A tryptophan on one helix of the target, a bacterial DUF507 family protein, stood out in a binding site otherwise lined with leucines and edged with charged residues.

Target sequence: MKLSEARILYLARESLTRLRDEKLAQIRNFQVALRDARELLAEWVDKGDAIDLAVRKKIASLKRGVVEGSAEWSILYRRYREEELRKKGPQQ

Starting minibinder, 86 residues: MSEEEFKKIYKEFLEEFIEELSGGDEKLKEKLLEQIDERIDEYFSEAMKFADKVLSKDEVKDEDNAIILLLKWHAGFKVELLIARQ

A model of the two together, with the target as the first chain:
Amino acid sequence: MKLSEARILYLARESLTRLRDEKLAQIRNFQVALRDARELLAEWVDKGDAIDLAVRKKIASLKRGVVEGSAEWSILYRRYREEELRKKGPQQ
Amino acid sequence: MSEEEFKKIYKEFLEEFIEELSGGDEKLKEKLLEQIDERIDEYFSEAMKFADKVLSKDEVKDEDNAIILLLKWHAGFKVELLIARQ
């Protein structure tokens, strides 16, 4: 299941709308703020999907056939995810 | 308000959304709670970048509460994303 672009837009718009409606900040340019928020959320979705795919491919390549959902699979996923994050560098 | 206080509040939001969105699936809930415990520093850093990005071009009237609101919205986003990746 995938977090849709429409859902990302909704979350960004609602956060800005609520920030304004509760008078916690005055938003000078709503369209620019919305674009910036949406792009940042989308970037994290895209990067996370790429890392997830790389980790799943690495686990699937193991000859002993680790079944997704097993305790071993979860341990390997955590380990390989940390490795992938170090290899690709932090998202700045 | 301190960075550690914001992180505690953010973690509480994550836990609340995990409870709400896991739909009574106890195994999913436990898996997600373990995952956020392991990765809280990473997730909190992302949440603060989101708050900073949103507030950087705005005239902020109440900084602490603005940050808390945005941490709440980011926590919802993060939990939805984590569930989608299951």
């Amino acid at each position: 299941m995938k977090l849709s672009e429409a859902r990302i837009l909704y979350l960004a718009r609602e956060s800005l709308t609520r920030l304004r409606d509760e008078k916690l900040a005055q938003i000078r340019n709503f369209q620019v703020a919305l674009r910036d928020a949406r792009e940042l959320l989308a970037e994290w979705v895209d990067k996370g999907d790429a890392i997830d795919l790389a980790v799943r491919k690495k686990i699937a390549s193991l000859k002993r056939g680790v079944v997704e959902g097993s305790a071993e699979w979860s341990i390997l996923y955590r380990r390989y995810r940390e490795e992938e994050l170090r290899k690709k560098g932090p998202q700045q | 308000m301190s960075e550690e206080e914001f992180k505690k509040i953010y973690k509480e939001f994550l836990e609340e959304f995990i409870e709400e969105l896991s739909g009574g699936d106890e195994k999913l809930k436990e898996k997600l709670l373990e995952q956020i415990d392991e990765r809280i520093d990473e997730y909190f850093s992302e949440a603060m970048k989101f708050a900073d990005k949103v507030l950087s071009k705005d005239e902020v009237k109440d900084e602490d509460n603005a940050i808390i609101l945005l941490l709440k919205w980011h926590a919802g986003f993060k939990v939805e994303l984590l569930i989608a990746r299951q």

All structures and changes in binding described here were computed, and none was checked by experiment.

In the starting model, binder helix 2 lay against that tryptophan, W44. The following loop ran along target residues L24 to I27, and helix 3 extended across target L19, L11 and L3. Each variant was made from and compared with the reference, meaning the best design so far, initially the starting sequence. All edits were to the binder.

## Variant 1: N65M

N65, early in helix 3, rested against target L24. Its replacement with methionine was predicted to be harmful. The variant could not be placed on the target with confidence, so the cause remained unclear, although a neighboring leucine was evidently not enough to favor this more hydrophobic side chain.

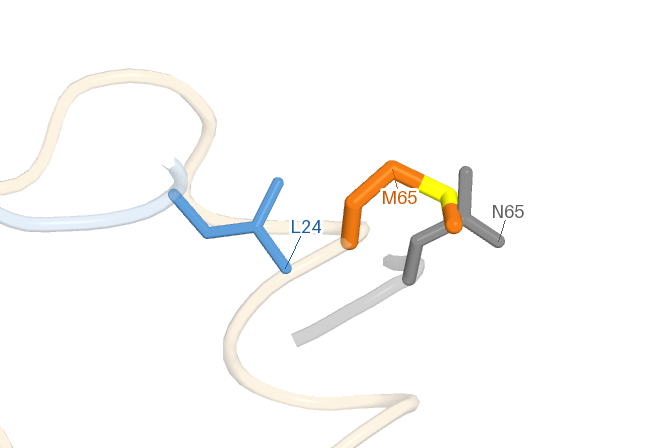
N65M beside target L24, with the old side chain in gray, the new one in orange and the target in blue. Here and below, any dashes link polar atoms that lie close in one sampled model; the discussion ignores those that don't recur across predictions.

## Variant 2: D62Y

Loop residue D62 touched target L24 and shared a backbone-to-backbone hydrogen bond with it. With tyrosine here, predicted affinity was far lower, and no reliable pose emerged. A backbone bond does not itself require aspartate, so the effect may have been indirect, through the shape of the loop.

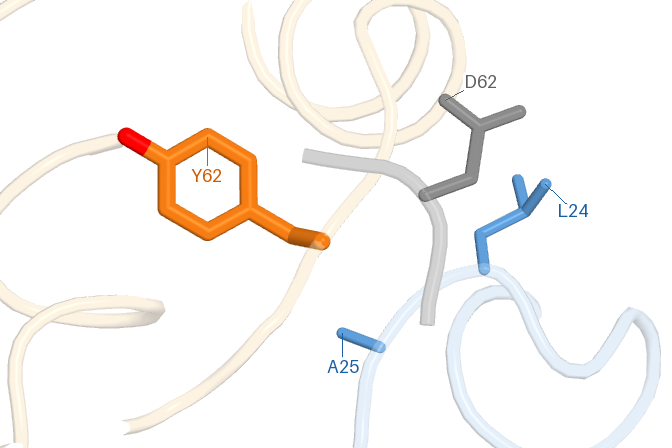
D62Y with target L24 and A25.

## Variant 3: A84F

Near the end of helix 3, A84 contacted target K2. Phenylalanine was predicted to be neutral and was not retained. The ring reached target M1 as well as K2, but contacts at a chain terminus, which is often mobile, may be worth little.

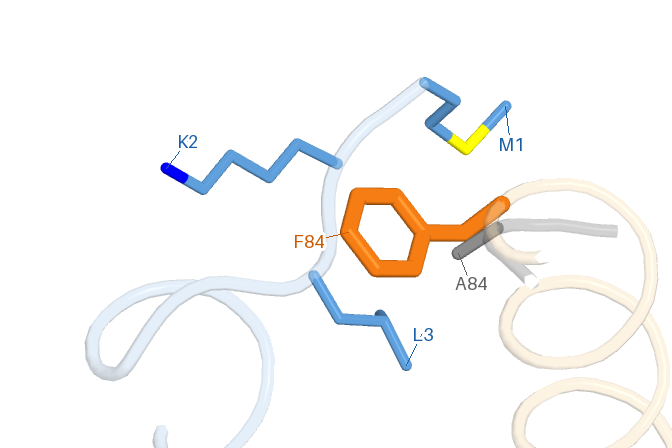
A84F with target M1, K2 and L3.

## Variant 4: V54I

V54 in helix 2 only grazed target L16, L19 and A37. Isoleucine left predicted affinity about the same, and the reference stood. The extra methylene brought the side chain against L16 and A37, while binder W73 traded target L11 for R18, with no apparent net benefit.

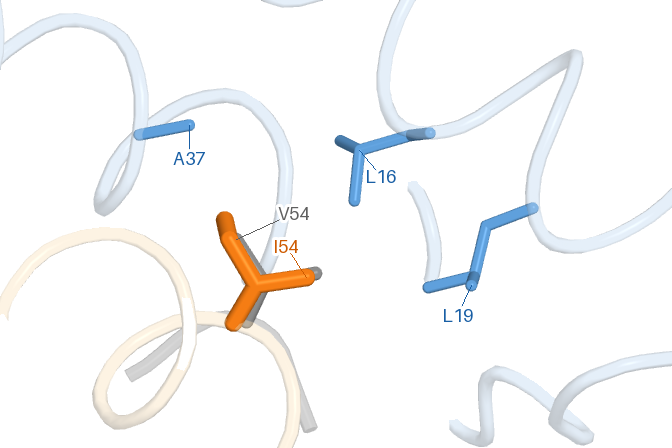
V54I among target L16, L19 and A37.

## Variant 5: D62F

Phenylalanine replaced the loop aspartate that lay against target L24 and bonded to its backbone. The edit was computed to be strongly unfavorable. There was no trustworthy pose to interpret, but the two aromatic substitutions suggested that the starting design was sensitive to disturbance of this loop.

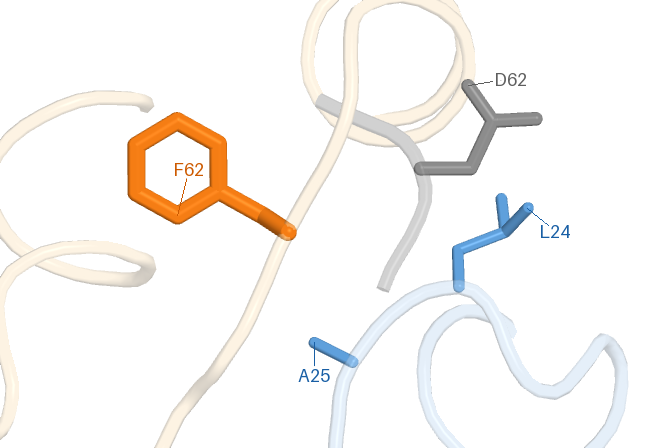
D62F laid onto the earlier design's pose, with target L24 and A25.

## Variant 6: K57H

K57, at the end of helix 2, formed a salt bridge with target D36 but also sat near the positive charge of target R35. Histidine was predicted to be beneficial, and this variant became the reference. H57 packed against D36 and hydrogen-bonded to it, while binder F50, D58 and W73 gained contacts with target S15, A25 and R18, respectively. A largely uncharged side chain probably relieved the repulsion from R35.

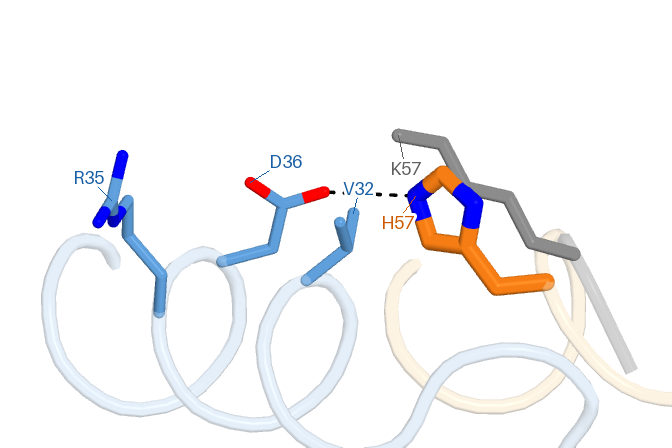
K57H with target V32, R35 and D36.

## Variant 7: G76R

G76 in helix 3 had no consistent contact with the target. Predicted affinity was higher with arginine, and the edit was carried forward alongside H57. R76 lay against target L11, though close to the like charge of target R7. Packing by its long aliphatic stem, and the removal of a helix-destabilizing glycine, may have outweighed that repulsion.

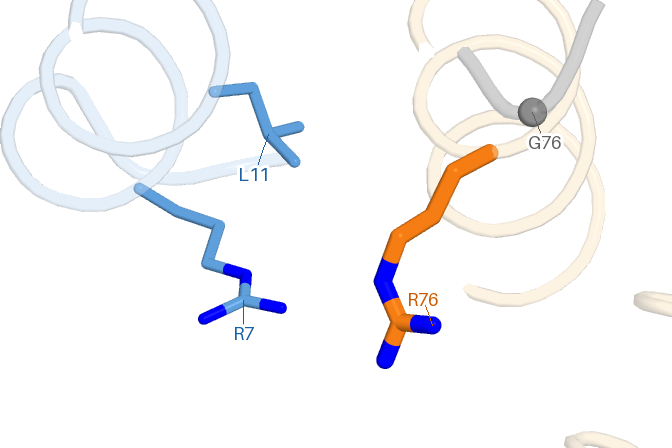
G76R with target R7 and L11.

## Variant 8: K49N+W73V

K49 in helix 2 leaned on target W44, and W73 in helix 3 covered target L11, E14, S15 and R18. By the model, the double variant was less likely to bind. N49 still touched W44, but V73 reached only L11 and S15, and binder R76 came away from L11. Loss of the broad indole surface was a plausible cause, although the two edits were not separated.

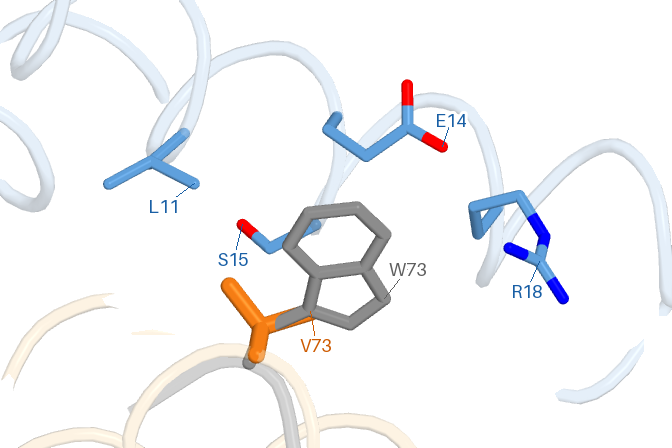
W73V with target L11, E14, S15 and R18.

## Variant 9: V60Y+W73L

V60 in the loop lightly brushed target L24 and A25, while W73 spanned the target helix from L11 to R18. Together, the edits were predicted to be deleterious. Y60 made only glancing contact with L24, and L73 kept E14 and S15 but lost L11 and R18. Binder K61 and D62 also lost some packing on the target loop, so either edit could have contributed.

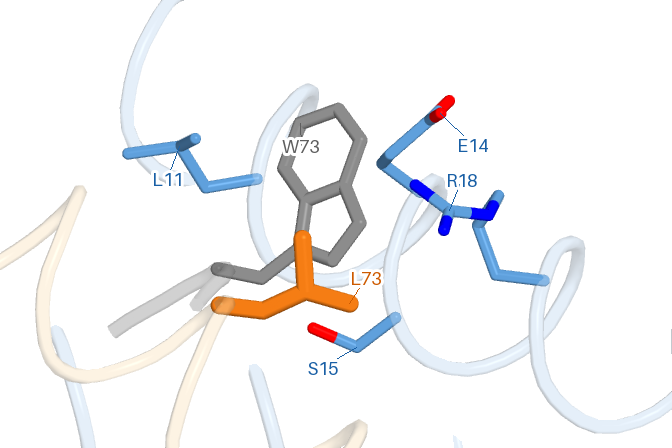
W73L beside target L11, E14, S15 and R18.

## Variant 10: E46M

E46 in helix 2 lay against target W44. Methionine was predicted to be harmless but offered no advantage, and it was not kept. M46 touched W44 and target Q91, while binder F77 lost contact with W44. Packing at this position apparently did not depend on a negative charge.

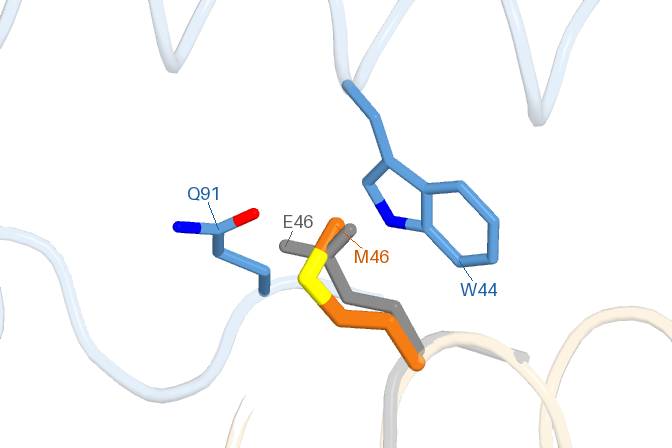
E46M with target W44 and Q91.

## Variant 11: D62F

D62, still paired with target L24, was again changed to phenylalanine, now in a reference carrying H57 and R76. This time predicted affinity was essentially unchanged, and the reference stayed in place. F62 made no lasting target contact, and binder K61 lost its hold on L24. Instead, binder D58 bonded to the backbone of target Q26, and binder E59 met target R28. These alternative contacts, or support from the two retained edits, may explain why the same substitution fared differently in this background.

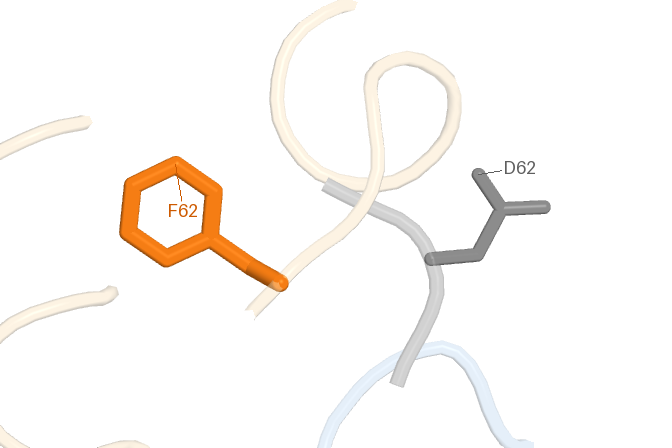
D62F, with the old binder laid onto the new pose and no target residue near enough to be drawn.

## Variant 12: K49Q+H57E

K49 touched target W44, while H57 contacted target A33 and hydrogen-bonded to target D36. The pair of edits was computed to be favorable and, with R76, formed the new reference. Q49 remained on W44. E57 sat against D36 despite their like charges, and binder K53 gained a salt bridge to D36. That bridge, and a more negative binder surface near target R35, may have helped, but neither edit could be credited alone.

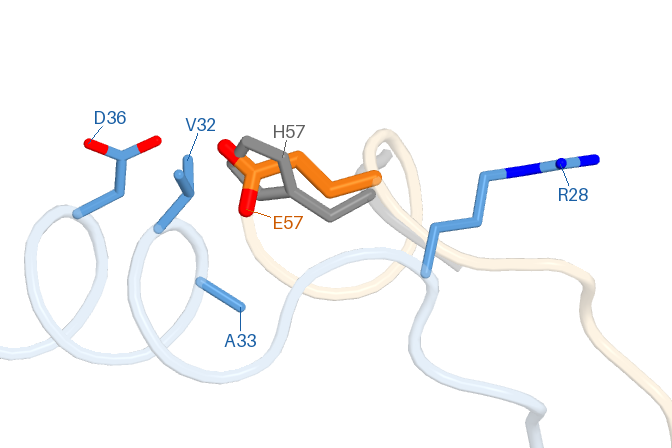
H57E with target R28, V32, A33 and D36.

## Variant 13: W73L

W73, which lay across target L11, E14, S15 and R18, was changed to leucine with no accompanying edit. Predicted affinity was lower. L73 again retained only E14 and S15, and the bridge from binder K53 to target D36 disappeared. This isolated a cost at position 73, probably because a smaller aliphatic side chain cannot span successive helical turns as tryptophan can.

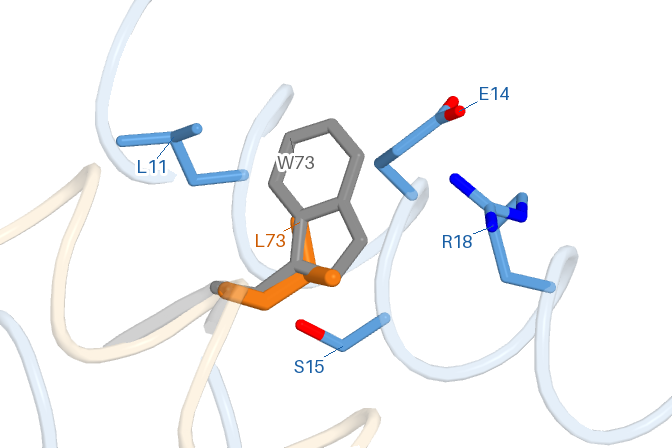
W73L alongside target L11, E14, S15 and R18.

## Variant 14: F77V

F77 in helix 3 sat among target L3, L11, L41, W44 and V45. Valine was predicted to be highly deleterious. V77 reached only L11, and binder F50 lost contact with target S15 and A37. The phenyl ring appeared to fill a hydrophobic pocket between two target helices that the short, branched valine left largely empty.

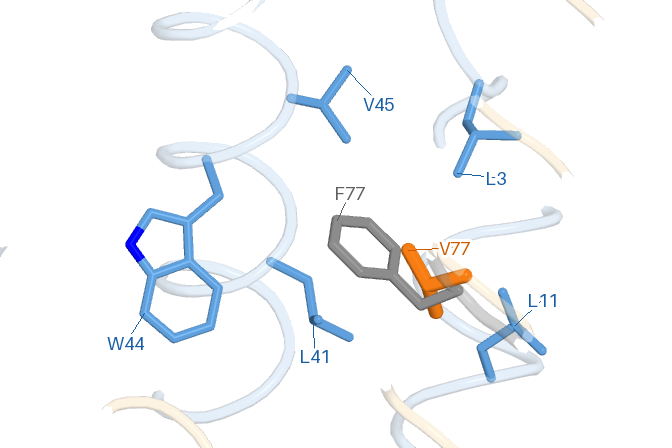
F77V among target L3, L11, L41, W44 and V45.

## Variant 15: L81P

L81 in helix 3 contacted target L3 and V45. Proline was predicted to be neutral and was not adopted. P81 kept only L3, while binder R85 gained a salt bridge with target D52. Proline usually disrupts helices, and its tolerance here may have reflected a position near the end of the chain.

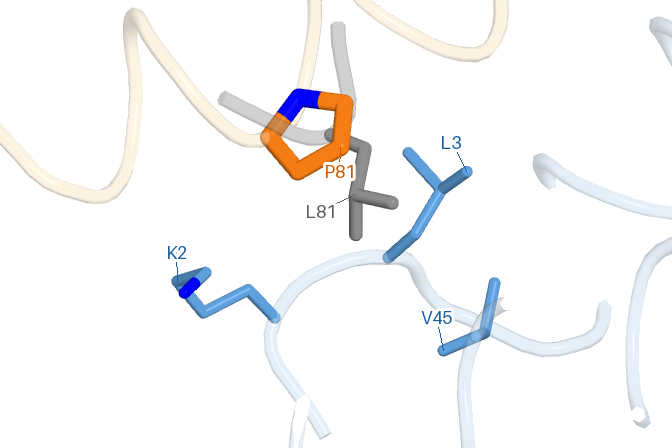
L81P with target K2, L3 and V45.

## Variant 16: F50W

F50 in helix 2 nestled against target S15, A37, L41 and W44. With tryptophan, the design was about as likely to bind, by the model, and the reference was retained. W50 kept those partners, added target L40 and hydrogen-bonded to the backbone of A37. However, binder H74 and F77 lost W44, and binder V54 lost target L16, so the larger ring may have gained at its neighbors' expense.

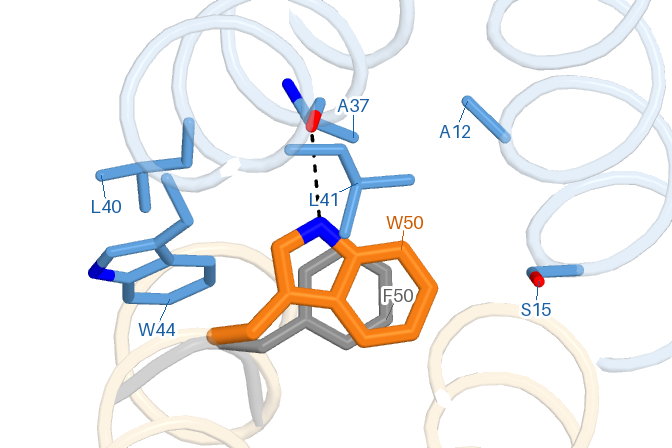
F50W with target S15, A37, L40, L41 and W44.

## Variant 17: D62Q+E80L

D62 adjoined target L24, and E80 in helix 3 formed a salt bridge with target R7. Changing both was predicted to be very harmful, and no dependable pose was obtained. Leucine cannot form that bridge, which offered one explanation, but a contribution from the loop edit could not be excluded.

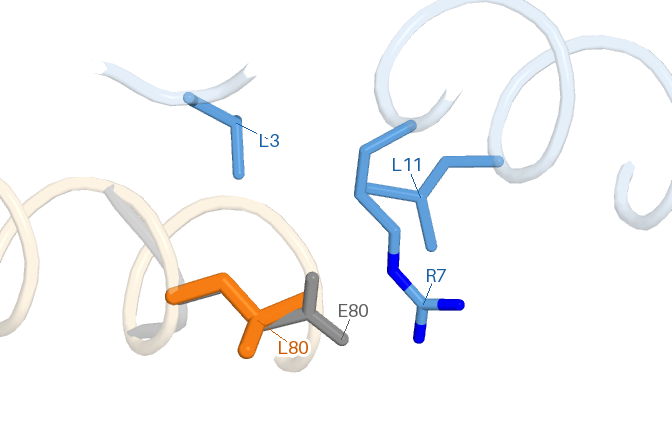
E80L laid onto the earlier design's pose, with target L3, R7 and L11.

## Variant 18: E38I+A66V

E38 in helix 2 made a salt bridge with target R78, while A66 in helix 3 scarcely reached target L19 and L24. The combination was computed to be unfavorable. I38 lay against target Y77 and R78 without the charge pairing, and V66 pressed on L19 and L24. Binder K53 also lost its bridge to target D36. The added hydrophobic contact seemingly did not repay the lost salt bridges, though each edit's share was unknown.

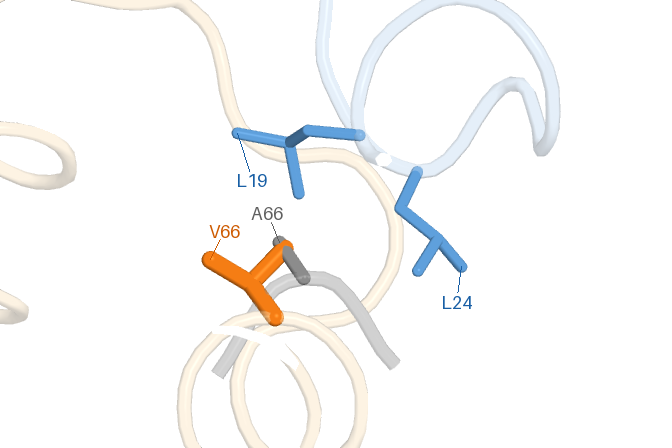
A66V with target L19 and L24.

## Variant 19: E80I+L81R

E80 paired with target R7, and L81 rested on target L3 and V45. Predicted affinity was much lower after the two edits, and the binding arrangement could not be modelled with confidence. Removing a salt bridge while placing a charge against hydrophobic residues was a plausible, but unresolved, cause.

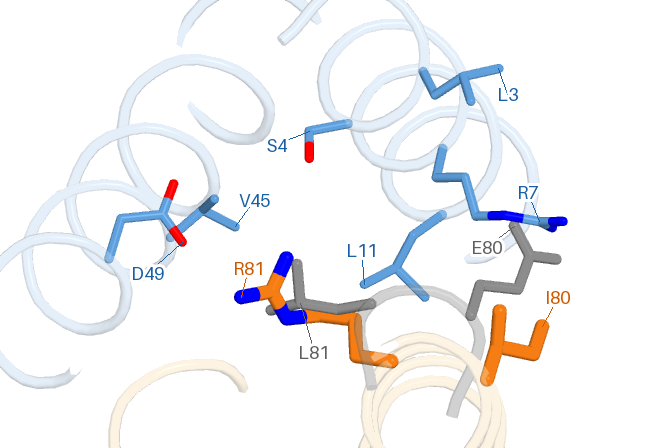
E80I+L81R with target L3, R7, L11, V45 and D49.

## Final design

The best design overall was variant 12, which differed from the start by K49Q+K57E+G76R. Its predicted affinity was far higher than that of the starting design, and its interface was modelled with confidence.

Final sequence: MSEEEFKKIYKEFLEEFIEELSGGDEKLKEKLLEQIDERIDEYFSEAMQFADKVLSEDEVKDEDNAIILLLKWHARFKVELLIARQ

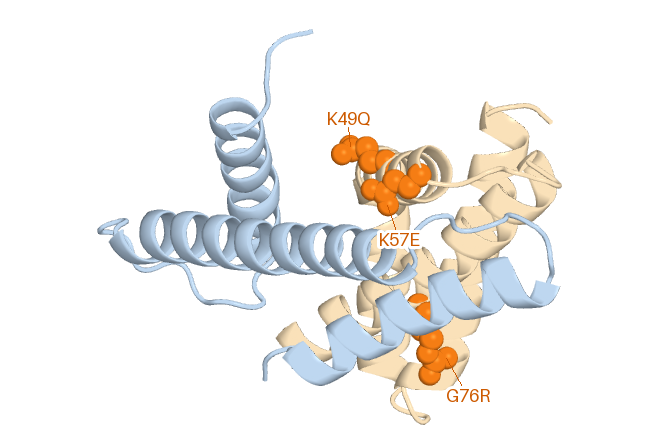
The whole final complex, with the target in pale blue, the binder in pale orange and the side chains that differ from the start as orange spheres.

## What the predictions favored

The predictions favored large aromatic side chains at the center of the interface: phenylalanine at binder position 77, in the pocket beside target W44, and tryptophan at 73, across the target helix from L11 to R18. Smaller aliphatic replacements were disfavored at both, most severely at 77. Binder position 50 accepted phenylalanine or tryptophan, and extra bulk at 54 or 84 brought no predicted gain.

Around this center, the model preferred arginine to glycine at binder position 76 and histidine to lysine at 57, near target R35. Glutamate at 57 together with glutamine at 49 was better still. It also favored designs that kept binder E38 and E80 opposite target R78 and R7, although that evidence came only from paired edits.

Aspartate at binder position 62 and asparagine at 65 were the safest choices beside target L24, with tolerance at 62 depending on the rest of the design. The changes to avoid, by these predictions, were shrinking the central aromatics, putting an aromatic ring at 62 and, more tentatively, trading peripheral salt bridges for hydrophobic contact or placing a charge at 81.